# Mutating a nanobody against galactoside O-acetyltransferase

The target was galactoside O-acetyltransferase from Erysipelotrichales: MNIFERLKSGEAIHMRKDKAYQTTALAEMNRCRKLCFTINHSEPDNDLLGSLEQELFSQSMSFSSYFTPPFQVDFGCQMTIGEHVFANHGLICMSAGGITLEAGVMLGPNVSLLTVNHDFNDLQIICCKPTVIKKGAWLGANVTVLPVLRFMKARLLAAAA

The starting nanobody, numbered sequentially along its chain: QVQLVETGGGLVQPGGSLRLSCAASGFTFSKSIMGWARQVPGKGLEWVSYINIRDFTRYQDSVKGRFTISRDNAKSTVYLQMNSLKPEDTAVYYCATGKFYRPGGLRLDSWGQGTQVTVSS

This is the structural model for those sequences.
């Protein structure tokens, strides 16, 4: 299994000792850091932003979907984005464990989607869990989704103060 | 005036290869999303492949691994290399510019007259 499949499976990965993590996974994180920087500092030209977002997600984003900058994604290749998905500004994805946004998902501003847990005895060890946001779900502003949660088609989730 | 002129079509046997070319003028080619669409007999227009302003490419599933899109900004030309051709690839192939709309996604904006590709024994 490649490192991305191992991450999605929840295999315990030692971030400093695992060779595939230190090479292939960190290279993907660096690729995404650079693309997100460019996206977040570009003029809001739809063709430029659309092109950059398609590149960031390694062809796993439907042409009908888009995220509104600014946003951050660690592992663009671990994202799957269905048709007619919209994310408002401020999205944060820690996507090492895999994030699926099914068709019609709408994300309010400043949503965080997390997939990474650290081992309590050694913080250099991570165990990831995939996050799936089910078809048609609408997450409200400032919602944080932790690695063990799944959202079905649902109403607006109100932001907590 | 945007002008897109496709060449390189023709008759080829199954398993053969063709290379389509599209000469572009009347716009800033290096800043344009370019693509190929095809009109299959008895069916609607379908996209085949596109190449964005950063040379990232994407392909329809039925042509992945057989077709390769490329561009030459110095010549304002986009290419489609078609290998391992099948009878179902028979179509009129159009070169096109694309634009991203928000909402709406990627859509064709301008396109040429087309070039016929026929794959038949």
């Amino acid at each position: 299994m490649n490192i991305f499949e191992r991450l999605k499976s929840g295999e315990a990965i030692h971030m400093r000792k695992d060779k595939a993590y230190q090479t292939t996974a960190l290279a993907e994180m660096n690729r995404c850091r650079k693309l997100c920087f460019t996206i977040n500092h570009s003029e809001p030209d739809n063709d430029l932003l659309g092109s950059l977002e398609q590149e960031l997600f390694s062809q796993s984003m439907s042409f009908s979907s888009y995220f509104t900058p600014p946003f951050q994604v660690d592992f663009g290749c671990q994202m799957t984005i269905g048709e007619h998905v919209f994310a408002n500004h401020g999205l944060i994805c820690m996507s090492a464990g895999g994030i699926t946004l099914e068709a019609g998902v709408m994300l309010g501003p400043n949503v965080s989607l997390l997939t990474v847990n650290h081992d309590f005895n050694d913080l250099q060890i991570i165990c990831c869990k995939p996050t799936v946001i089910k078809k048609g779900a609408w997450l409200g502003a400032n919602v944080t989704v932790l690695p063990v949660l799944r959202f079905m088609k649902a109403r607006l989730l109100a932001a907590a103060a | 005036q945007v002008q897109l002129v496709e060449t390189g079509g023709g008759l080829v046997q199954p398993g053969g290869s063709l290379r389509l070319s599209c000469a572009a003028s009347g716009f800033t080619f290096s800043k344009s999303i370019m693509g190929w669409a095809r009109q299959v007999p008895g069916k609607g227009l379908e996209w085949v492949s596109y190449i964005n302003i950063r040379d990232f490419t994407r392909y329809q599933d039925s042509v992945k691994g057989r077709f390769t899109i490329s561009r030459d900004n110095a010549k304002s030309t986009v290419y489609l290399q078609m290998n391992s051709l099948k009878p179902e690839d028979t179509a009129v192939y159009y070169c096109a510019t694309g634009k991203f709309y928000r909402p709406g996604g990627l859509r064709l904006d301008s396109w040429g007259q087309g070039t016929q590709v026929t794959v038949s024994s």

Every structure and binding outcome here came from computation, not experiment.

## CDR3 and the target's Phe63 and Asp47

The first step changed the nanobody's leucine 106, which rested against target Phe63, to arginine. Compared with the reference (the best design so far, here the starting one), the prediction was much worse. No reliable pose emerged, perhaps because a charged side chain suited that greasy contact poorly.

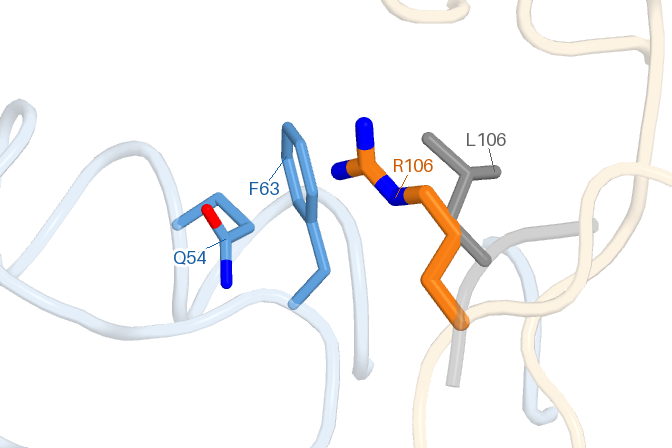
Leucine 106 to arginine near target Gln54 and Phe63, with the old side chain gray, the new one orange and target residues blue. In every panel, a dashed line is a polar contact in that particular model; some don't hold up in repeat predictions, and the text doesn't count them.

Next, proline 103, which grazed target Tyr66, became leucine, while leucine 106 became isoleucine. The predicted interface was far less stable. The complex could not be modelled with confidence, and either mutation could have been responsible.

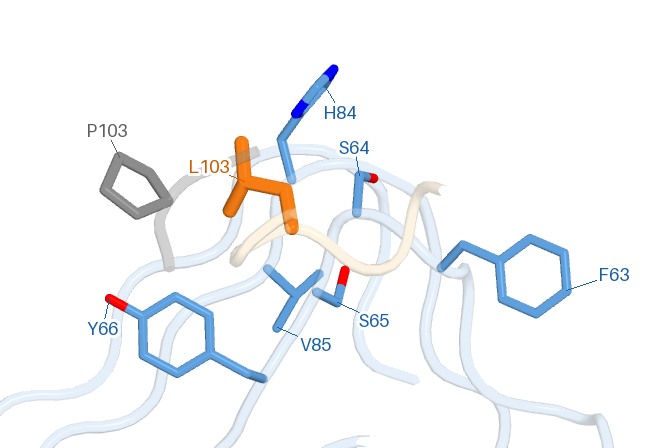
Proline 103 to leucine, overlaid on the earlier pose, with target Phe63, Ser64, Ser65 and Tyr66 among the residues drawn.

Lysine 99 lay against target Asp47 and was changed to glutamate. Think of this as a large downgrade to predicted binding. The pose became uncertain, plausibly because the new negative charge repelled the aspartate.

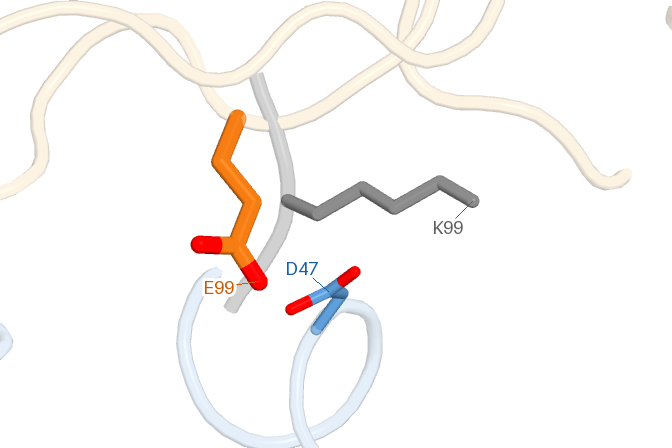
Lysine 99 to glutamate beside target Asp47.

Glycine 105, which brushed target Phe63 and Ser64, then became aspartate. My guess from the prediction is that this weakened binding. The aspartate hardly reached Phe63. Pro103 settled against target Tyr66, but Trp47, Phe100 and Arg102 lost contact with target Phe63, Gln54 and Asn46, respectively. Adding a side chain may have distorted the loop.

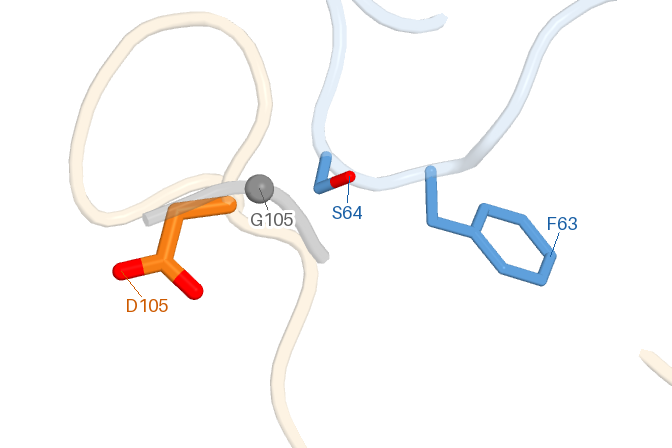
Glycine 105 to aspartate near target Phe63 and Ser64.

Another step swapped leucine 106, still against target Phe63, for tryptophan. In brief, the computed result was much worse. There was no dependable pose to inspect, but the large rings may not have fitted.

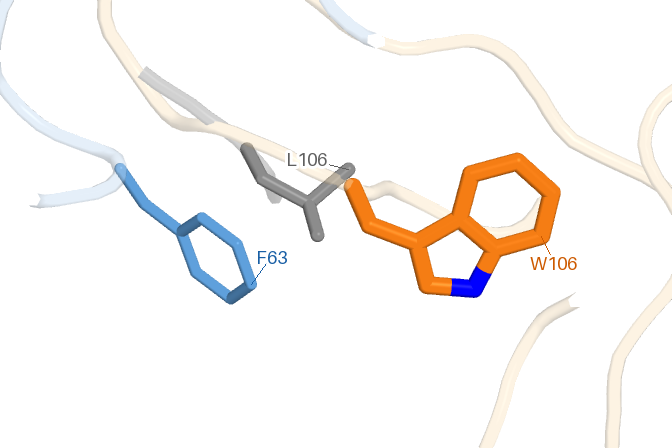
Leucine 106 to tryptophan beside target Phe63.

The same Phe63 contact was then tested with leucine 106 to isoleucine alone. The modelled interface was far less stable and again lacked a trustworthy pose, so this mutation could have accounted for the earlier double mutant's result. Isoleucine is as large and greasy as leucine but branches closer to the backbone, suggesting that shape mattered here.

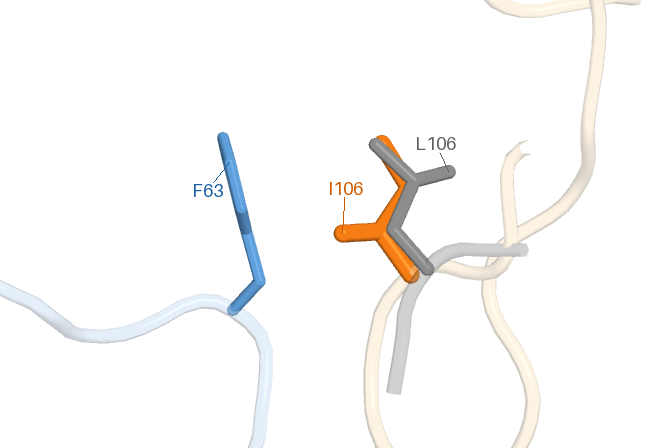
Leucine 106 to isoleucine beside target Phe63.

## CDR2 around the target's Phe63 and Gln59

Tyrosine 50, which also leaned on target Phe63, was changed to serine. Think of this as an upgrade to predicted binding, and the variant became the reference. Serine made only glancing contact with Phe63. The contacts did not explain the gain, though removing a bulky ring may have eased crowding.

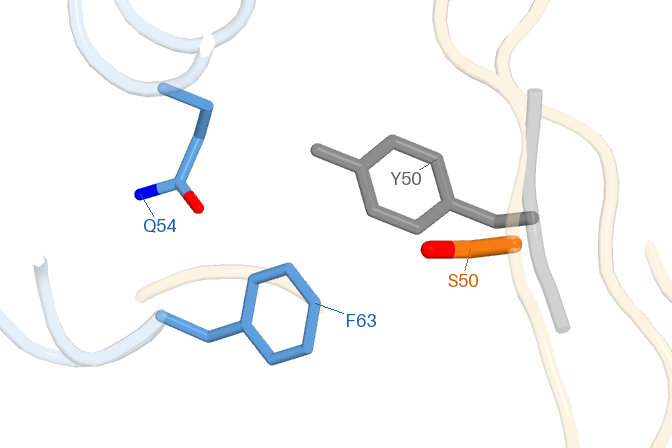
Tyrosine 50 to serine near target Gln54 and Phe63.

Arginine 58 hydrogen-bonded to target Gln54 and the Met61 backbone, and lay along Gln59 and Phe63. It was changed to methionine, and my reading of the prediction is that binding weakened sharply. Methionine touched Gln54, Gln59 and Phe63 without those hydrogen bonds, while the backbone of nanobody Tyr59 gained one to target Gln59. Farther away, Ile33 lost target Asp47, and Arg102 lost target Asn46 and its bond to the Phe67 backbone. In this setting, the swap seemed to loosen distant parts of the interface.

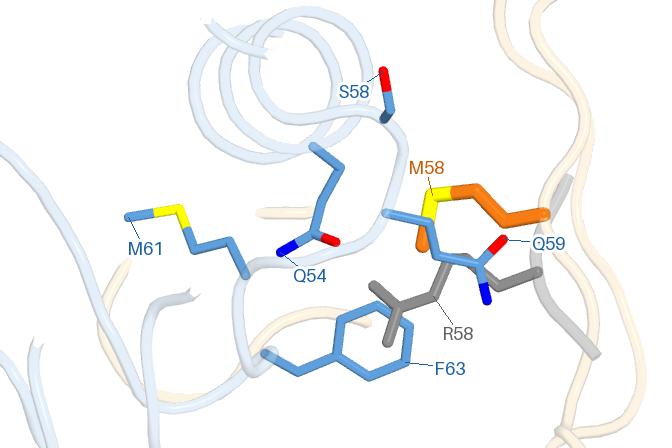
Arginine 58 to methionine among target Gln54, Ser58, Gln59, Met61 and Phe63.

## The edges of CDR1 and CDR3

Methionine 34 in CDR1, which had no lasting contact with the target, became leucine. In a word, the prediction was better, and this became the reference. Leucine made no steady contact either. This position usually points into a nanobody's core, so the benefit may have come from supporting the loop.

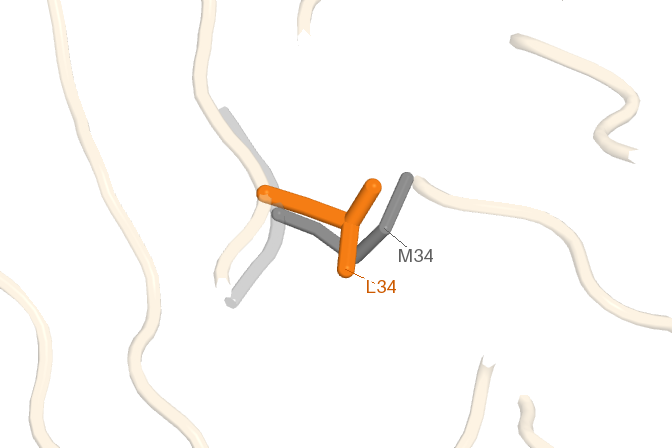
Methionine 34 to leucine, with no target residue close enough to draw.

Glycine 105, still skimming target Phe63 and Ser64, was next changed to tyrosine. The predicted interface was much less stable. The ring scarcely met Phe63, and Pro103 again moved against target Tyr66. Ile33 and Lys99 lost target Asp47, and Arg54 lost target Ser51. Together with the aspartate result, this suggested that the loop needed glycine's small size or backbone freedom.

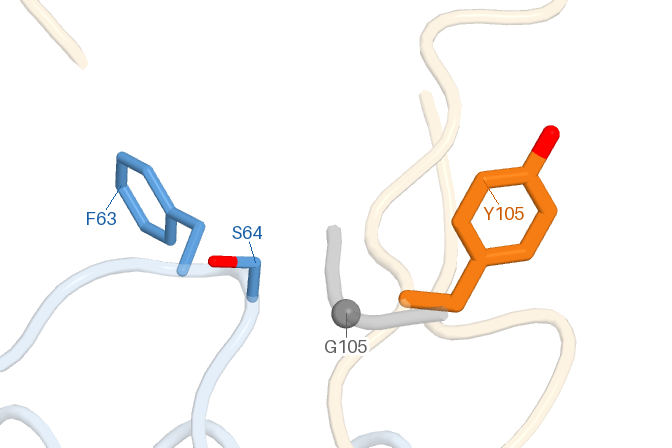
Glycine 105 to tyrosine near target Phe63 and Ser64.

Tyrosine 101, in faint contact with target Asn46, became tryptophan. Think of it as a large downgrade to modelled binding. Its backbone gained a hydrogen bond to Asn46, and Lys99 formed a salt bridge with target Asp47. However, Ile33, Phe100 and Arg102 lost target Asp47, Phe63 and Leu49, respectively. The extra bulk may have displaced its neighbors.

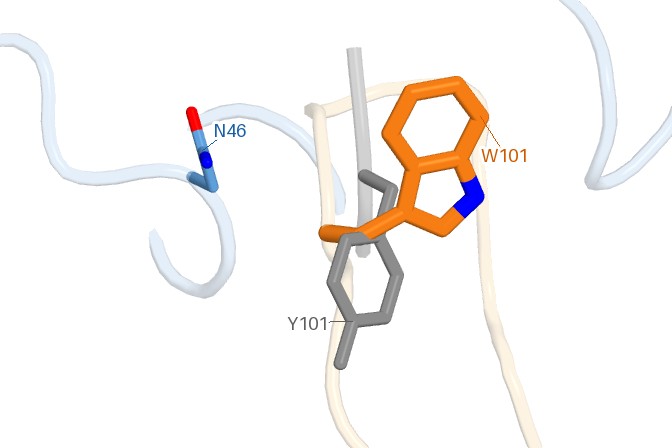
Tyrosine 101 to tryptophan beside target Asn46.

## CDR2 and CDR3 along the target's helix

The next step combined arginine 58 to methionine with glycine 98 to phenylalanine. Arg58 had been hydrogen-bonding to target Gln54, Gln59 and the Met61 backbone and touching Phe63, while Gly98 had no steady target contact. My guess from the prediction is that the pair strengthened binding, and both were carried into the new reference.

Met58 again lay against target Gln54, Gln59 and Phe63, and Tyr59 again bonded to target Gln59. Asn52 gained a hydrogen bond to target Gln54, while Lys99 lost its close packing with target Asp47 and Phe100 lost target Phe63. Phe98 made no lasting target contact, though it may have braced CDR3. It was never tested alone, and Leu34 had also arrived since the earlier methionine step, so no single mutation could take the credit.

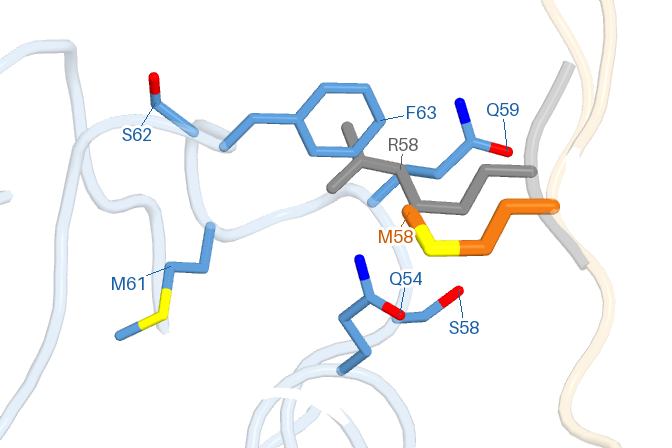
Arginine 58 to methionine in the double mutant, among target Gln54, Ser58, Gln59, Met61, Ser62 and Phe63.

Tyrosine 101, still at the fringe of target Asn46, was then changed to aspartate. The prediction, in a word, was neutral, and the reference stayed. Aspartate only grazed Asn46, while Ile53 lost target Asp47 and Arg102 lost its bond to the target's Phe67 backbone. The position apparently did not need a ring, and tolerated shrinking better than growing.

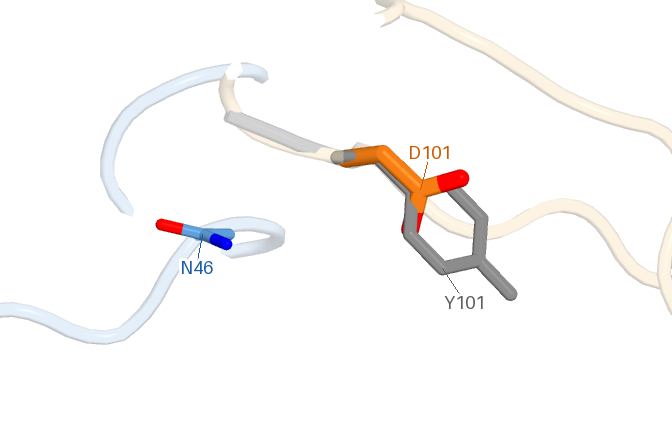
Tyrosine 101 to aspartate beside target Asn46.

Isoleucine 33, which sat against target Asp47, became histidine, while glycine 105, near target Phe63 and Ser64, became methionine. The computed interface was far less stable. His33 left Asp47 and just brushed target Gln54, Met105 hardly touched Phe63, and Pro103 once more met target Tyr66. Ile53 lost its backbone bond to target Ser51, and Arg102 lost target Asn46 and its salt bridge to Glu53. This fitted the earlier glycine 105 results, but the histidine's share remained unknown.

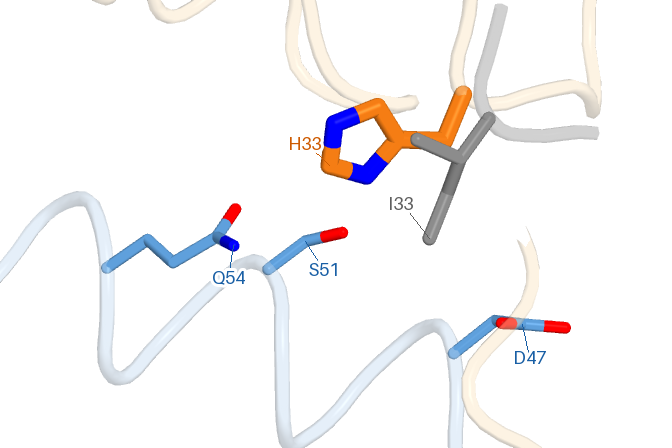
Isoleucine 33 to histidine near target Asp47, Ser51 and Gln54.

Asparagine 52, which nestled against target Ser51 and hydrogen-bonded to its backbone and to Gln54, was changed to arginine. Think of this as a large downgrade to expected binding. Arginine still touched Ser51 but made neither bond, and the pose shifted. Ile53 and Arg54 lost their holds on Ser51, and Arg102 lost its bond to the target's Phe67 backbone. Arginine was probably too long for a spot so close to the helix.

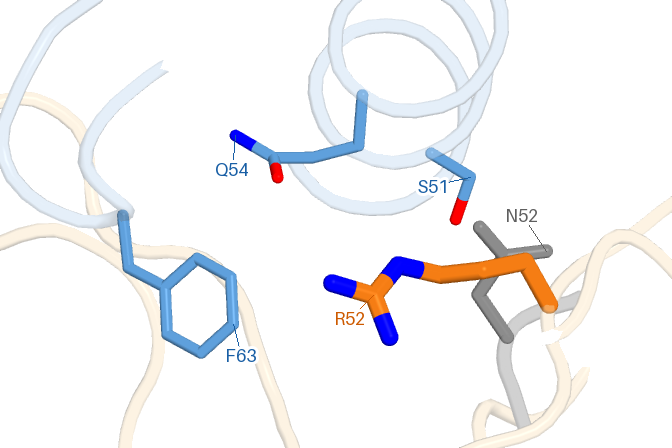
Asparagine 52 to arginine near target Ser51, Gln54 and Phe63.

## The whole interface

The best design carried methionine 34 to leucine, tyrosine 50 to serine, arginine 58 to methionine and glycine 98 to phenylalanine. Its predicted binding was far better than the starting design's, and its interface was modelled confidently.

Its sequence: QVQLVETGGGLVQPGGSLRLSCAASGFTFSKSILGWARQVPGKGLEWVSSINIRDFTMYQDSVKGRFTISRDNAKSTVYLQMNSLKPEDTAVYYCATFKFYRPGGLRLDSWGQGTQVTVSS

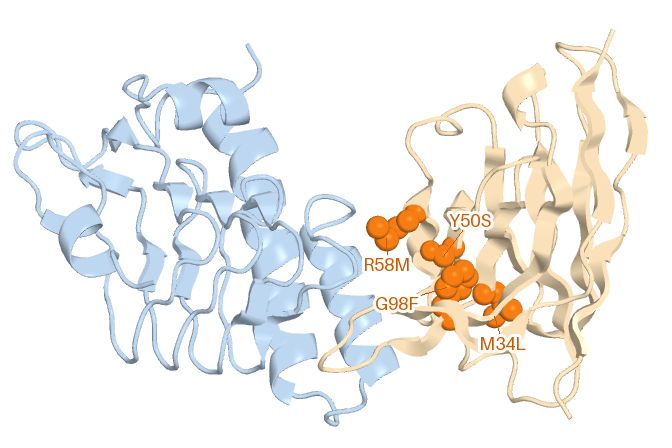
The final complex, with the target pale blue, the nanobody pale orange and the side chains that differ from the start as orange spheres.

The predictions favor a binder that grips the target's helix from Asn46 to Glu55 while covering Phe63. Positive side chains meet the helix's acids: nanobody Lys99 pairs with Asp47, Arg102 with Glu53 and Arg54 with Glu55. Hydrophobic Ile33, Ile53, Phe56 and Phe100 lie along the helix, and a short polar Asn52 bonds to target Ser51 and Gln54. Of these positions, only 99 and 52 were mutated alone.

Around target Phe63, the predictions favor nanobody Leu106 alongside Trp47, a small serine at 50 and glycine at 105. Methionine at 58 is favored only in the company of Leu34 and Phe98, neither of which steadily touches the target. They argue against a negative charge at 99, extra bulk at 52 or 101, a side chain at 105, and even a conservative replacement of Leu106.